User: The target is the death domain of Tube, a Toll pathway adaptor protein from Drosophila melanogaster, and the binder is an antibody Fv.

Target sequence: YSRNTELRRVEDNDIYRLAKILDENSCWRKLMSIIPKGMDVQACSGAGCLNFPAEIKKGFKYTAQDVFQIDEAANRLPPDQSKSQMMIDEWKTSGKLNERPTVGVLLQLLVQAELFSAADFVALDF

Starting design: VH: QVQLQQSGPRLVRPSQTLSLTCAISGDSKHIKLYLWSWIRQSPSRGLEWLGRTGFGGNWENDYAVSVKSRITVNPDTSRNQFTLQLNSVTPEDTALYYCARLDYIDFALDIWGQGTLVTVSS VL: QSALTQPASVSGSPGQSITISCTGTSSDAKYFRLASWYQQHPDKAPKVLLYEVSQRPSGVSSRFSGSKSGNTASLTISGLQAEDQADYHCSSLAGRYILVFGGGTKLTVL

Predicted structure:
């Protein structure tokens, strides 16, 4: 994949592996809580990716209630269902066409959230 | 925008420690999004990556096998800089030394310092 | 000596296309999907030319293109110009956060 690849076009097995990493210590909560509202998905590359704090100031896409709803939905499913998978499946298809997340956007958010195990996996193994 | 300015001695005697500083200026926010690297260049070996420091929950280092026993790279976030220490130098360590920034997103060395020619001789 | 093998020199005439190769072992080329290329003029620091095999930073001419096949990454310069005369270096990750360089290629524009 390239950094401009939309997450919805990433193979299911790769998303599954990412979700397992994010399930540890409920790290998906931290990721979900910082996703910016209306993010421009023309992903920056190199030094241009430093605009991330300004995107967060536009507000967050998901509320604490949205995070709680993922928990509630997952608790009704078999124990082998991933809460991170549910969150990623919601996020990767949400928003208008120009707001759908890419691998580059995902990687920026993982680093900003200090989720370095997941960030290493996306950066090196995607 | 962001610039890397190097400083340090140009002449070091054998068996001493080579110490260089790389100062980060301009918009240096998000220092955790980057790996901070040292590279050297000589006619005989070309560009040689020496090592880096980067934040992965704590500041972590990786070094080239060729120098791993002698090298230290230290971040100094309070001064927006990072340093190279290379112990027990020999004339084989004579080279043009660069600091450079590596982007976590693209894995490119997108900003380089100006270079410091270090001569190791008696 | 270099982890990645490049030709020592290449030459071309203005307007021609040239290709510079960069070949590693399977271990040194493991991450060639993240391969990068650097242009270096005399007495200047290297400047990133390509990253992720073929991506150009802002301000880099579309005359520079990149590709990879197996353990070989390639830089192609089309429409060769006098200012393209420089040293060209390839780089890749050889392991997690371990970077390696090629030996460099001197391009002469005749």
């Amino acid at each position: 994949y390239s950094r401009n690849t939309e997450l919805r076009r990433v193979e299911d097995n790769d998303i599954y592996r990412l979700a397992k990493i994010l399930d540890e210590n409920s790290c998906w909560r931290k990721l979900m809580s910082i996703i910016p509202k209306g993010m421009d998905v023309q992903a920056c590359s190199g030094a241009g990716c430093l605009n991330f704090p300004a995107e967060i100031k536009k507000g967050f896409k998901y509320t604490a209630q949205d995070v709680f709803q993922i928990d509630e939905a997952a608790n009704r499913l078999p124990p082998d269902q991933s809460k991170s998978q549910m969150m990623i499946d919601e996020w990767k298809t949400s928003g208008k066409l120009n707001e759908r997340p890419t691998v580059g956007v995902l990687l920026q958010l993982l680093v900003q959230a200090e989720l370095f195990s997941a960030a290493d996996f996306v950066a090196l193994d995607f | 925008q962001v610039q890397l300015q190097q400083s340090g001695p140009r002449l070091v005697r054998p068996s001493q420690t080579l110490s260089l500083t790389c100062a980060i200026s301009g918009d240096s926010k998000h220092i955790k999004l980057y790996l901070w690297s040292w590279i050297r260049q000589s006619p005989s070996r070309g560009l040689e990556w020496l090592g880096r420091t980067g934040f992965g929950g704590n500041w972590e280092n990786d070094y080239a096998v060729s120098v791993k026993s002698r090298i230290t790279v230290n971040p100094d976030t309070s001064r927006n800089q990072f340093t190279l220490q290379l112990n027990s130098v020999t004339p084989e360590d004579t080279a043009l030394y660069y600091c450079a920034r590596l982007d976590y997103i693209d894995f490119a060395l997108d900003i380089w310092g100006q270079g410091t020619l270090v001569t190791v001789s008696s | 000596q270099s982890a990645l093998t490049q030709p020592a020199s290449v030459s071309g005439s203005p307007g021609q296309s040239i290709t510079i190769s960069c070949t590693g072992t399977s271990s040194d080329a493991k991450y060639f999907r993240l391969a990068s290329w650097y242009q270096q003029h005399p007495d200047k620091a290297p400047k990133v030319l390509l990253y992720e095999v073929s991506q150009r930073p802002s301000g880099v001419s579309s005359r520079f293109s990149g590709s990879k096949s197996g353990n070989t990454a390639s830089l192609t310069i089309s429409g060769l110009q006098a200012e393209d005369q420089a040293d060209y270096h390839c780089s890749s990750l050889a392991g997690r956060y371990i970077l390696v360089f090629g030996g460099g290629t001197k391009l002469t524009v005749l």

What site does the antibody cover?

Model: It covers a largely helical surface, where hydrophobic V111, F116 and L124 lie among acidic E114, D120 and D125, along with R3 and the loop around G46. Every structure and binding effect discussed here is inferred by computation, not observed.

Binder residues carry HC for heavy chain or LC for light chain, and unprefixed residues are the target's. Numbering is sequential along each chain.

User: True or false: with HC K32R and HC D103T, predicted binding falls below that of the starting design.

Model: False; it is predicted to improve, and this mutant becomes the running best. In CDR-H1, arginine keeps the lysine's salt bridge to E114. In CDR-H3, the aspartate rests against G46, whereas threonine only grazes A47 and G48. Packing appears elsewhere, including HC Y104 on F116 and HC I105 on L50. That may explain the gain, but neither mutation can be credited alone.

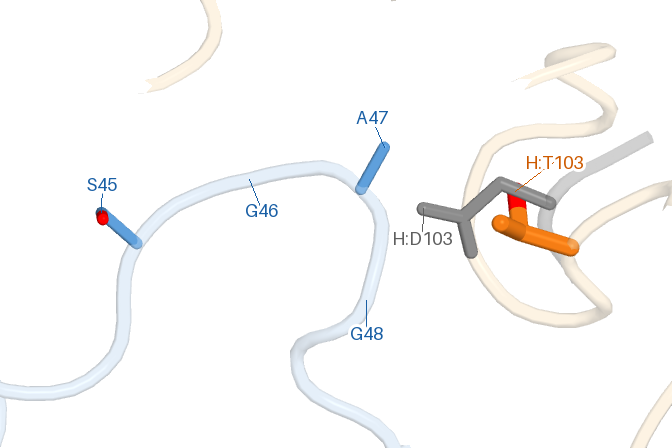
HC D103T is shown by target S45, G46, A47 and G48, with the old side chain gray, the new one orange and target residues blue. Only one of the repeated predictions is pictured each time, with dashes for its possible hydrogen bonds; the text counts only contacts that most of the models share.

User: Does binding survive HC G56N and HC D106N intact?

Model: Yes, and it is predicted to improve, so both carry forward. Glycine in CDR-H2 hardly reaches F116, while HC N56 packs against it and hydrogen-bonds to S117. HC D106N trades a salt bridge with R3 for a hydrogen bond to the A47 backbone. An amide can both donate and accept hydrogen bonds, which may suit either spot.

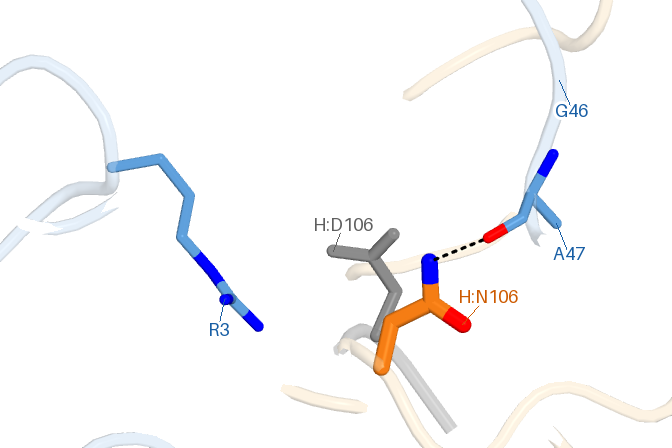
HC D106N is shown with target R3, G46 and A47.

User: Describe the predicted consequence of LC R33V with LC R96K.

Model: Decline. In CDR-L1, LC R33 lies against L124 and hydrogen-bonds to the backbone of A123 and L124; valine keeps none of this. In CDR-L3, lysine retains the arginine's contact with L124 and salt bridge to D120, but loses the bridge to D125. Weaker polar anchoring at this helix end is a plausible cause. The running best stands.

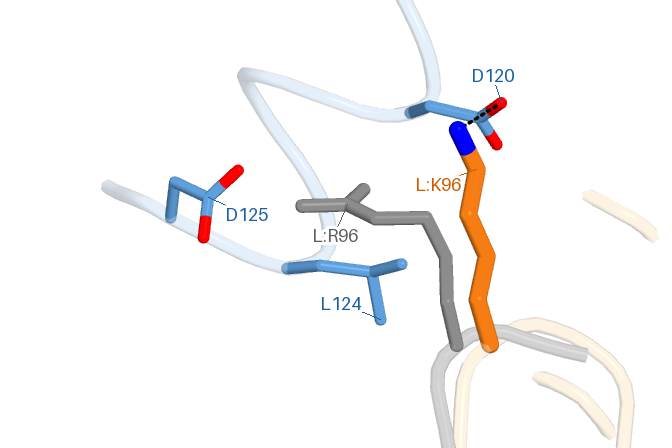
LC R96K is shown with target D120, L124 and D125.

User: Is the HC Y104R mutant predicted to bind more strongly?

Model: Yes, it appears to, and it becomes the running best. Tyrosine and arginine both lie against V111 and F116, so the contacts of this CDR-H3 position do not explain the gain. Possibly arginine's long chain preserves the packing while its charge suits the acidic surroundings.

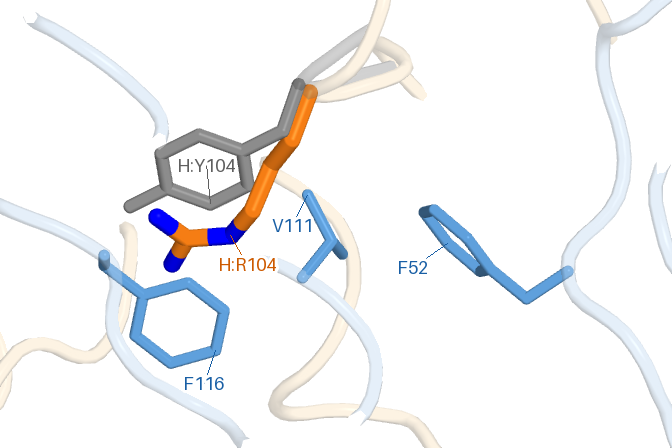
HC Y104R is shown with target F52, V111 and F116.

User: True or false: with HC F55W and HC R101N, the antibody no longer binds as well as the running best.

Model: False; it is predicted to bind just as well. Tryptophan in CDR-H2 settles on F116, which phenylalanine only brushes, while HC R101N removes a CDR-H3 hydrogen bond to N51. The HC R32 salt bridge to E114 also goes. Gains and losses may cancel, and neither mutation is kept.

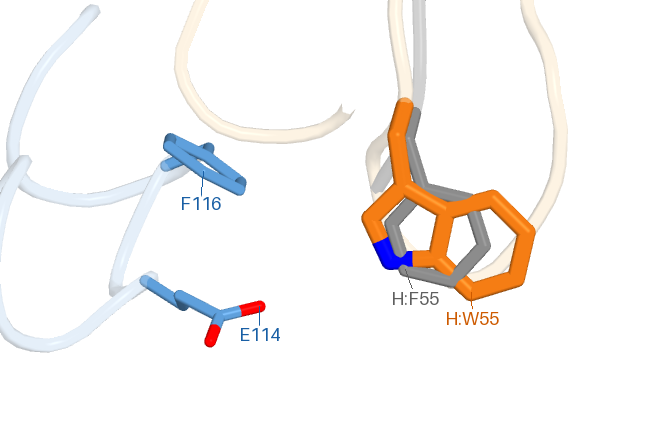
HC F55W is shown with target E114 and F116.

User: Does binding survive HC G57S intact?

Model: Yes, it is predicted to be intact. Neither glycine nor serine makes lasting contact with the target from this CDR-H2 position, which fits the lack of effect. Glycine stays.

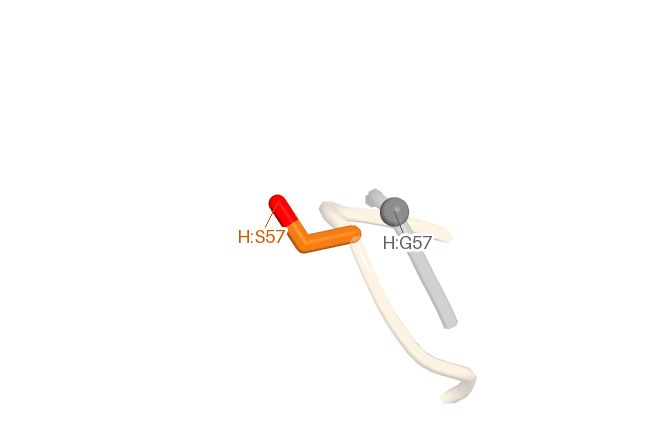
HC G57S is shown, with no target residue near enough to draw.

User: What is the predicted effect of HC R32K?

Model: None. Arginine pairs with E114, whereas the restored lysine only skims F116. A new salt bridge between HC R104 and D120 may compensate. The running best keeps arginine, though its E114 pairing looks dispensable.

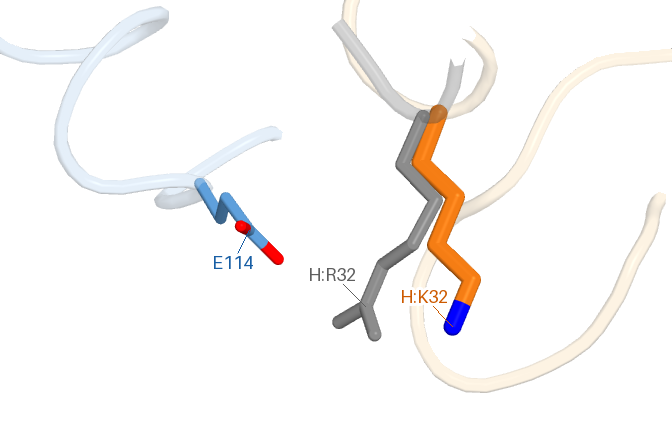
HC R32K is shown with target E114.

User: Is the mutant with HC N56W and LC L34W predicted to bind more strongly?

Model: No, it appears comparable, and is not kept. HC W56 still meets F116 but hydrogen-bonds to D120 instead of S117. In CDR-L1, LC W34 packs against L124, which leucine scarcely reaches. However, LC R33 loses its backbone hydrogen bonds and LC Y31 leaves L124, so the added bulk may simply exchange one set of contacts for another.

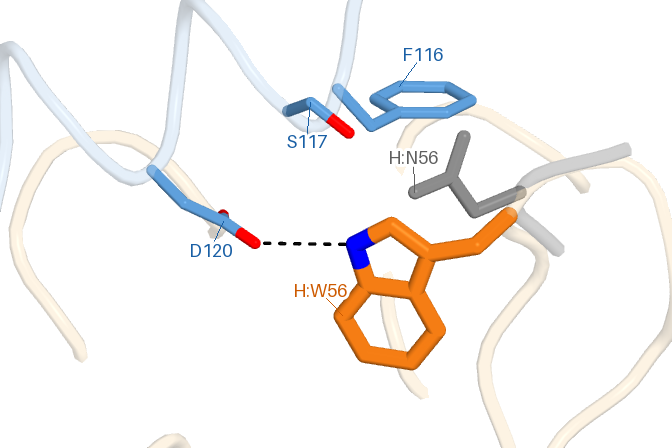
HC N56W is shown with target F116, S117 and D120.

User: True or false: with HC R32Y and HC L33V, binding falls short of the running best.

Model: False; predicted binding is about equal. Tyrosine gives up the E114 salt bridge to lie on F116. HC L33 spans F52, V111, E114 and F116, while the shorter valine reaches only V111. New contacts, including HC F55 on F116, may make up the difference. Neither mutation carries forward.

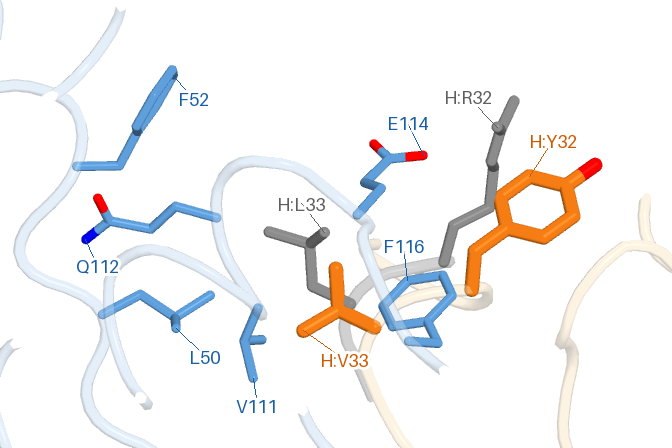
HC R32Y and HC L33V are shown with target residues including F52, V111, E114 and F116.

User: Does binding survive HC N106W and LC E52M intact?

Model: Probably not; it is predicted to weaken, with some doubt. Tryptophan packs against R3, C44, C49 and L50, where asparagine now makes only glancing contact. In CDR-L2, methionine stays against R3 but cannot form glutamate's salt bridge. Losing that bridge, and the one from HC R32 to E114, may outweigh the added packing. The running best is unchanged.

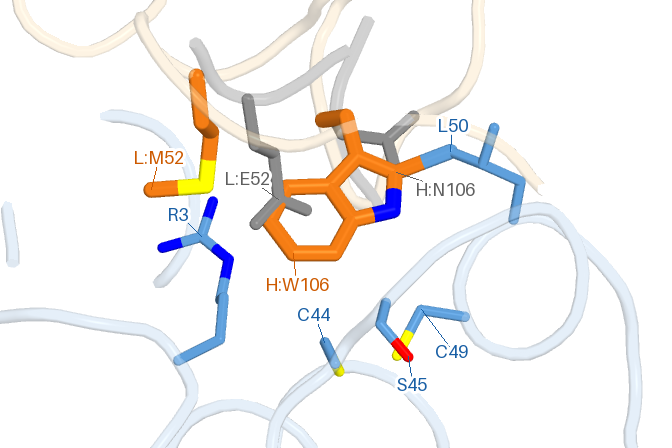
HC N106W and LC E52M are shown with target R3, C44, S45, C49 and L50.

User: Give a verdict on the predicted effect of HC F107Y with LC L34F.

Model: None. In CDR-H3, tyrosine keeps phenylalanine's contact with L124, adds A123 and hydrogen-bonds to D120. LC F34 also sits more closely on A123 and L124 than leucine does. Meanwhile HC L33 loses F52, E114 and F116, perhaps offsetting those gains. Both mutations are set aside.

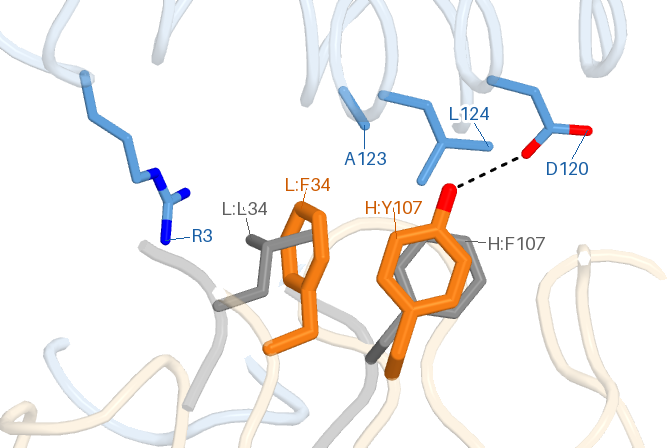
HC F107Y and LC L34F are shown with target R3, D120, A123 and L124.

User: Is the LC L93Y mutant predicted to bind more strongly?

Model: No, it appears comparable. Tyrosine reaches from CDR-L3 onto L124, which leucine only grazes. But LC R96 stops packing there, and HC N56 loses F116 and S117, so the larger ring seems to redistribute contacts without net benefit. Leucine stays.

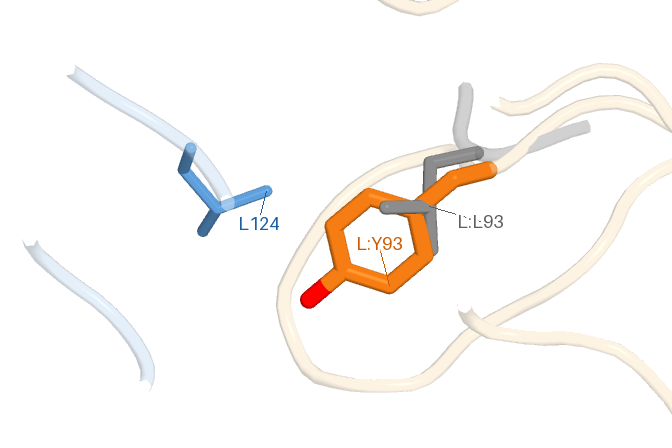
LC L93Y is shown with target L124.

User: True or false: with HC N106F and LC R33Y, the antibody binds less well than the running best.

Model: False; it is expected to bind about as well. Phenylalanine replaces asparagine's marginal contact with packing on R3, C44 and C49. LC Y33 loses arginine's packing on L124 but preserves the hydrogen bonds to the A123 and L124 backbone. Valine lacks those bonds, which suggests they matter more than the charge, though each mutant carries a second change. Neither mutation is kept.

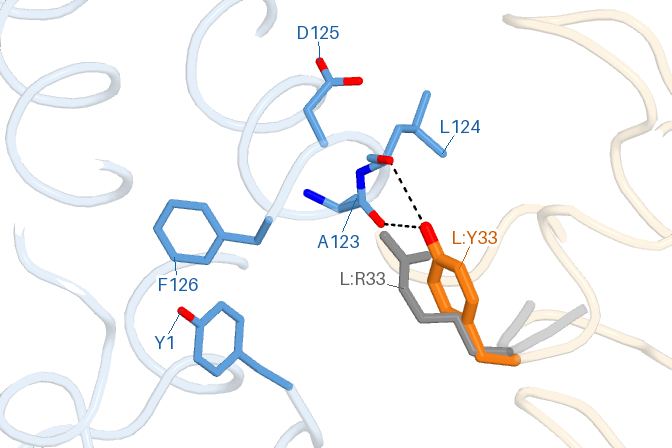
LC R33Y is shown with target Y1, A123, L124, D125 and F126.

User: Does binding survive HC N56L and HC N106Y intact?

Model: No, it is predicted to weaken, so both asparagines stay. Leucine holds on to F116, but its side chain cannot hydrogen-bond to S117. Tyrosine packs against and hydrogen-bonds to R3 and C44, well beyond asparagine's light touch. Elsewhere, HC R32 loses E114, HC L33 loses F52 and HC R104 loses V111. These losses may outweigh the new contacts, but neither mutation can be singled out.

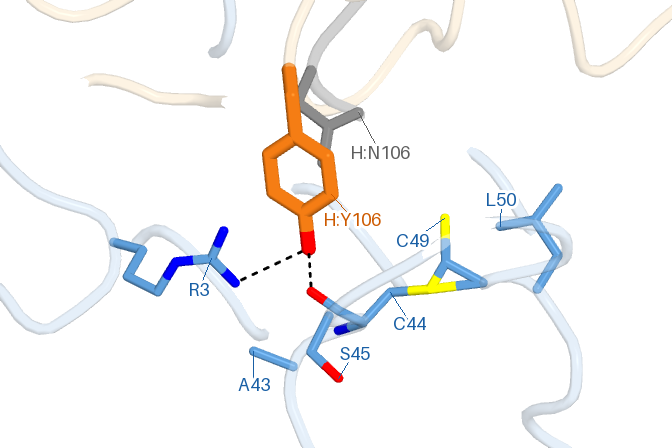
HC N106Y is shown with target residues including R3, C44, C49 and L50.

User: Sum up the predicted effect of HC Y34F with HC N56T.

Model: None. In CDR-H1, tyrosine skirts L50, N51 and F52, while phenylalanine rests on G48. Threonine loses asparagine's packing on F116 but maintains a hydrogen bond to S117 through its own backbone, which may help preserve the interface. The running best stands.

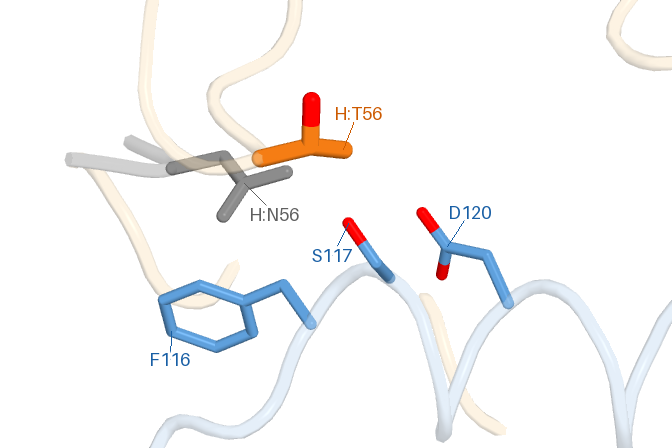
HC N56T is shown with target F116, S117 and D120.

User: Is the LC Y97R mutant predicted to bind more strongly?

Model: Yes, it appears to, and it becomes the running best. Tyrosine in CDR-L3 lies against D120 and L124, whereas arginine has no persistent target contact, so direct contacts do not account for the gain. Longer-range attraction to D120 and D125 is one possibility.

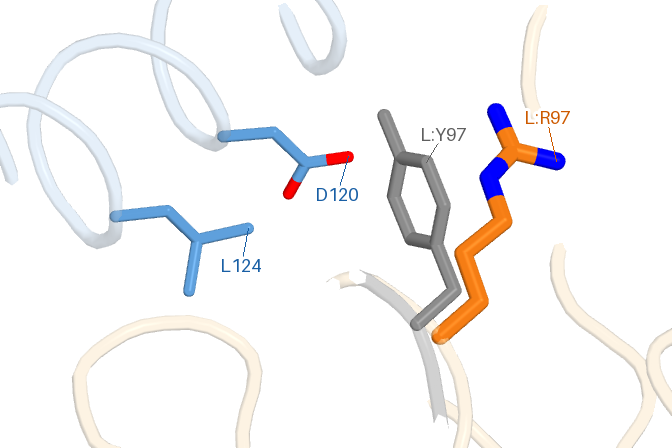
LC Y97R is shown with target D120 and L124.

User: True or false: with LC L34E and LC R96L, the antibody no longer binds as well as the running best.

Model: True; it is predicted to bind far less well, and neither mutation is kept. LC E34 forms a salt bridge with R3, which leucine hardly meets. LC R96L removes the salt bridge to D125 and most of the contact with L124, and the antibody shifts on the target. Both mutations make the binder more negative near an acidic helix, a plausible reason for so large a drop.

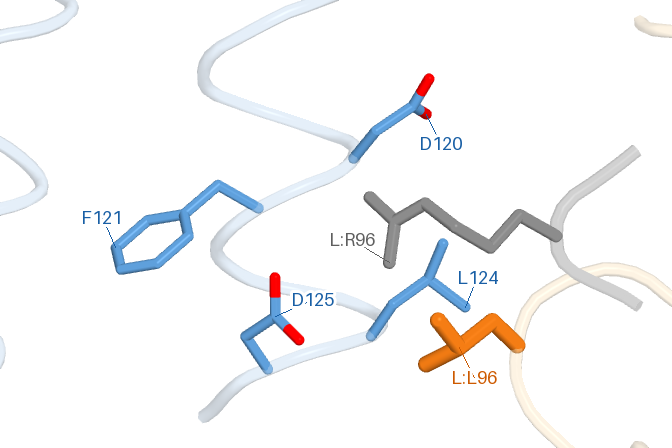
LC R96L is shown with target D120, F121, L124 and D125.

User: Which design ranks highest overall?

Model: The one carrying HC K32R, HC G56N, HC D103T, HC Y104R, HC D106N and LC Y97R. It is predicted to bind far better than the start, with a confidently modelled interface.

Final design: VH: QVQLQQSGPRLVRPSQTLSLTCAISGDSKHIRLYLWSWIRQSPSRGLEWLGRTGFNGNWENDYAVSVKSRITVNPDTSRNQFTLQLNSVTPEDTALYYCARLTRINFALDIWGQGTLVTVSS VL: QSALTQPASVSGSPGQSITISCTGTSSDAKYFRLASWYQQHPDKAPKVLLYEVSQRPSGVSSRFSGSKSGNTASLTISGLQAEDQADYHCSSLAGRRILVFGGGTKLTVL

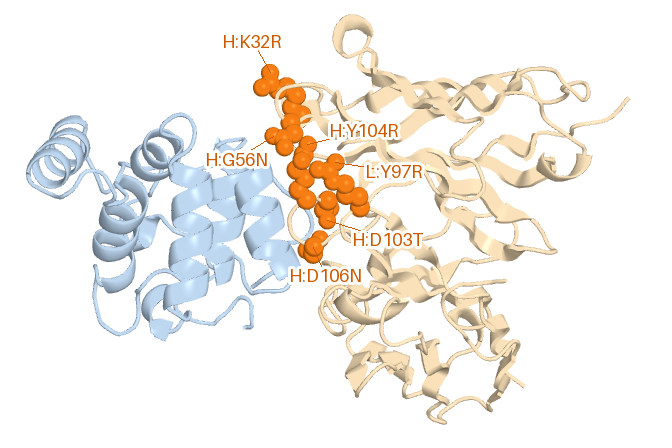
The whole final complex shows the target in pale blue and the binder in pale orange, with side chains that differ from the start as orange spheres.

User: What does this target want from a binder?

Model: The predictions favor hydrophobic packing bordered by positive charge and hydrogen bonds. HC L33 and HC R104 together cover F52, V111 and F116, HC I105 meets L107 and Q108, and HC F107 and LC Y31 place aromatic rings on L124. The two gains traceable to single mutations, HC Y104R and LC Y97R, both introduce arginine.

Around that packing, they favor LC R96 paired with D125, a hydrogen-bond donor such as LC R33 at the helix end, and acidic LC E52 facing R3. Small polar residues suit HC 56, HC 103 and HC 106. These preferences come from paired mutations and are less certain.

They argue against replacing those polar anchors with aliphatic side chains, or making the light chain more negative near D125. Extra aromatic bulk around F116, L124 or the C44 loop adds local contacts, but brings no predicted binding gain in these mutants.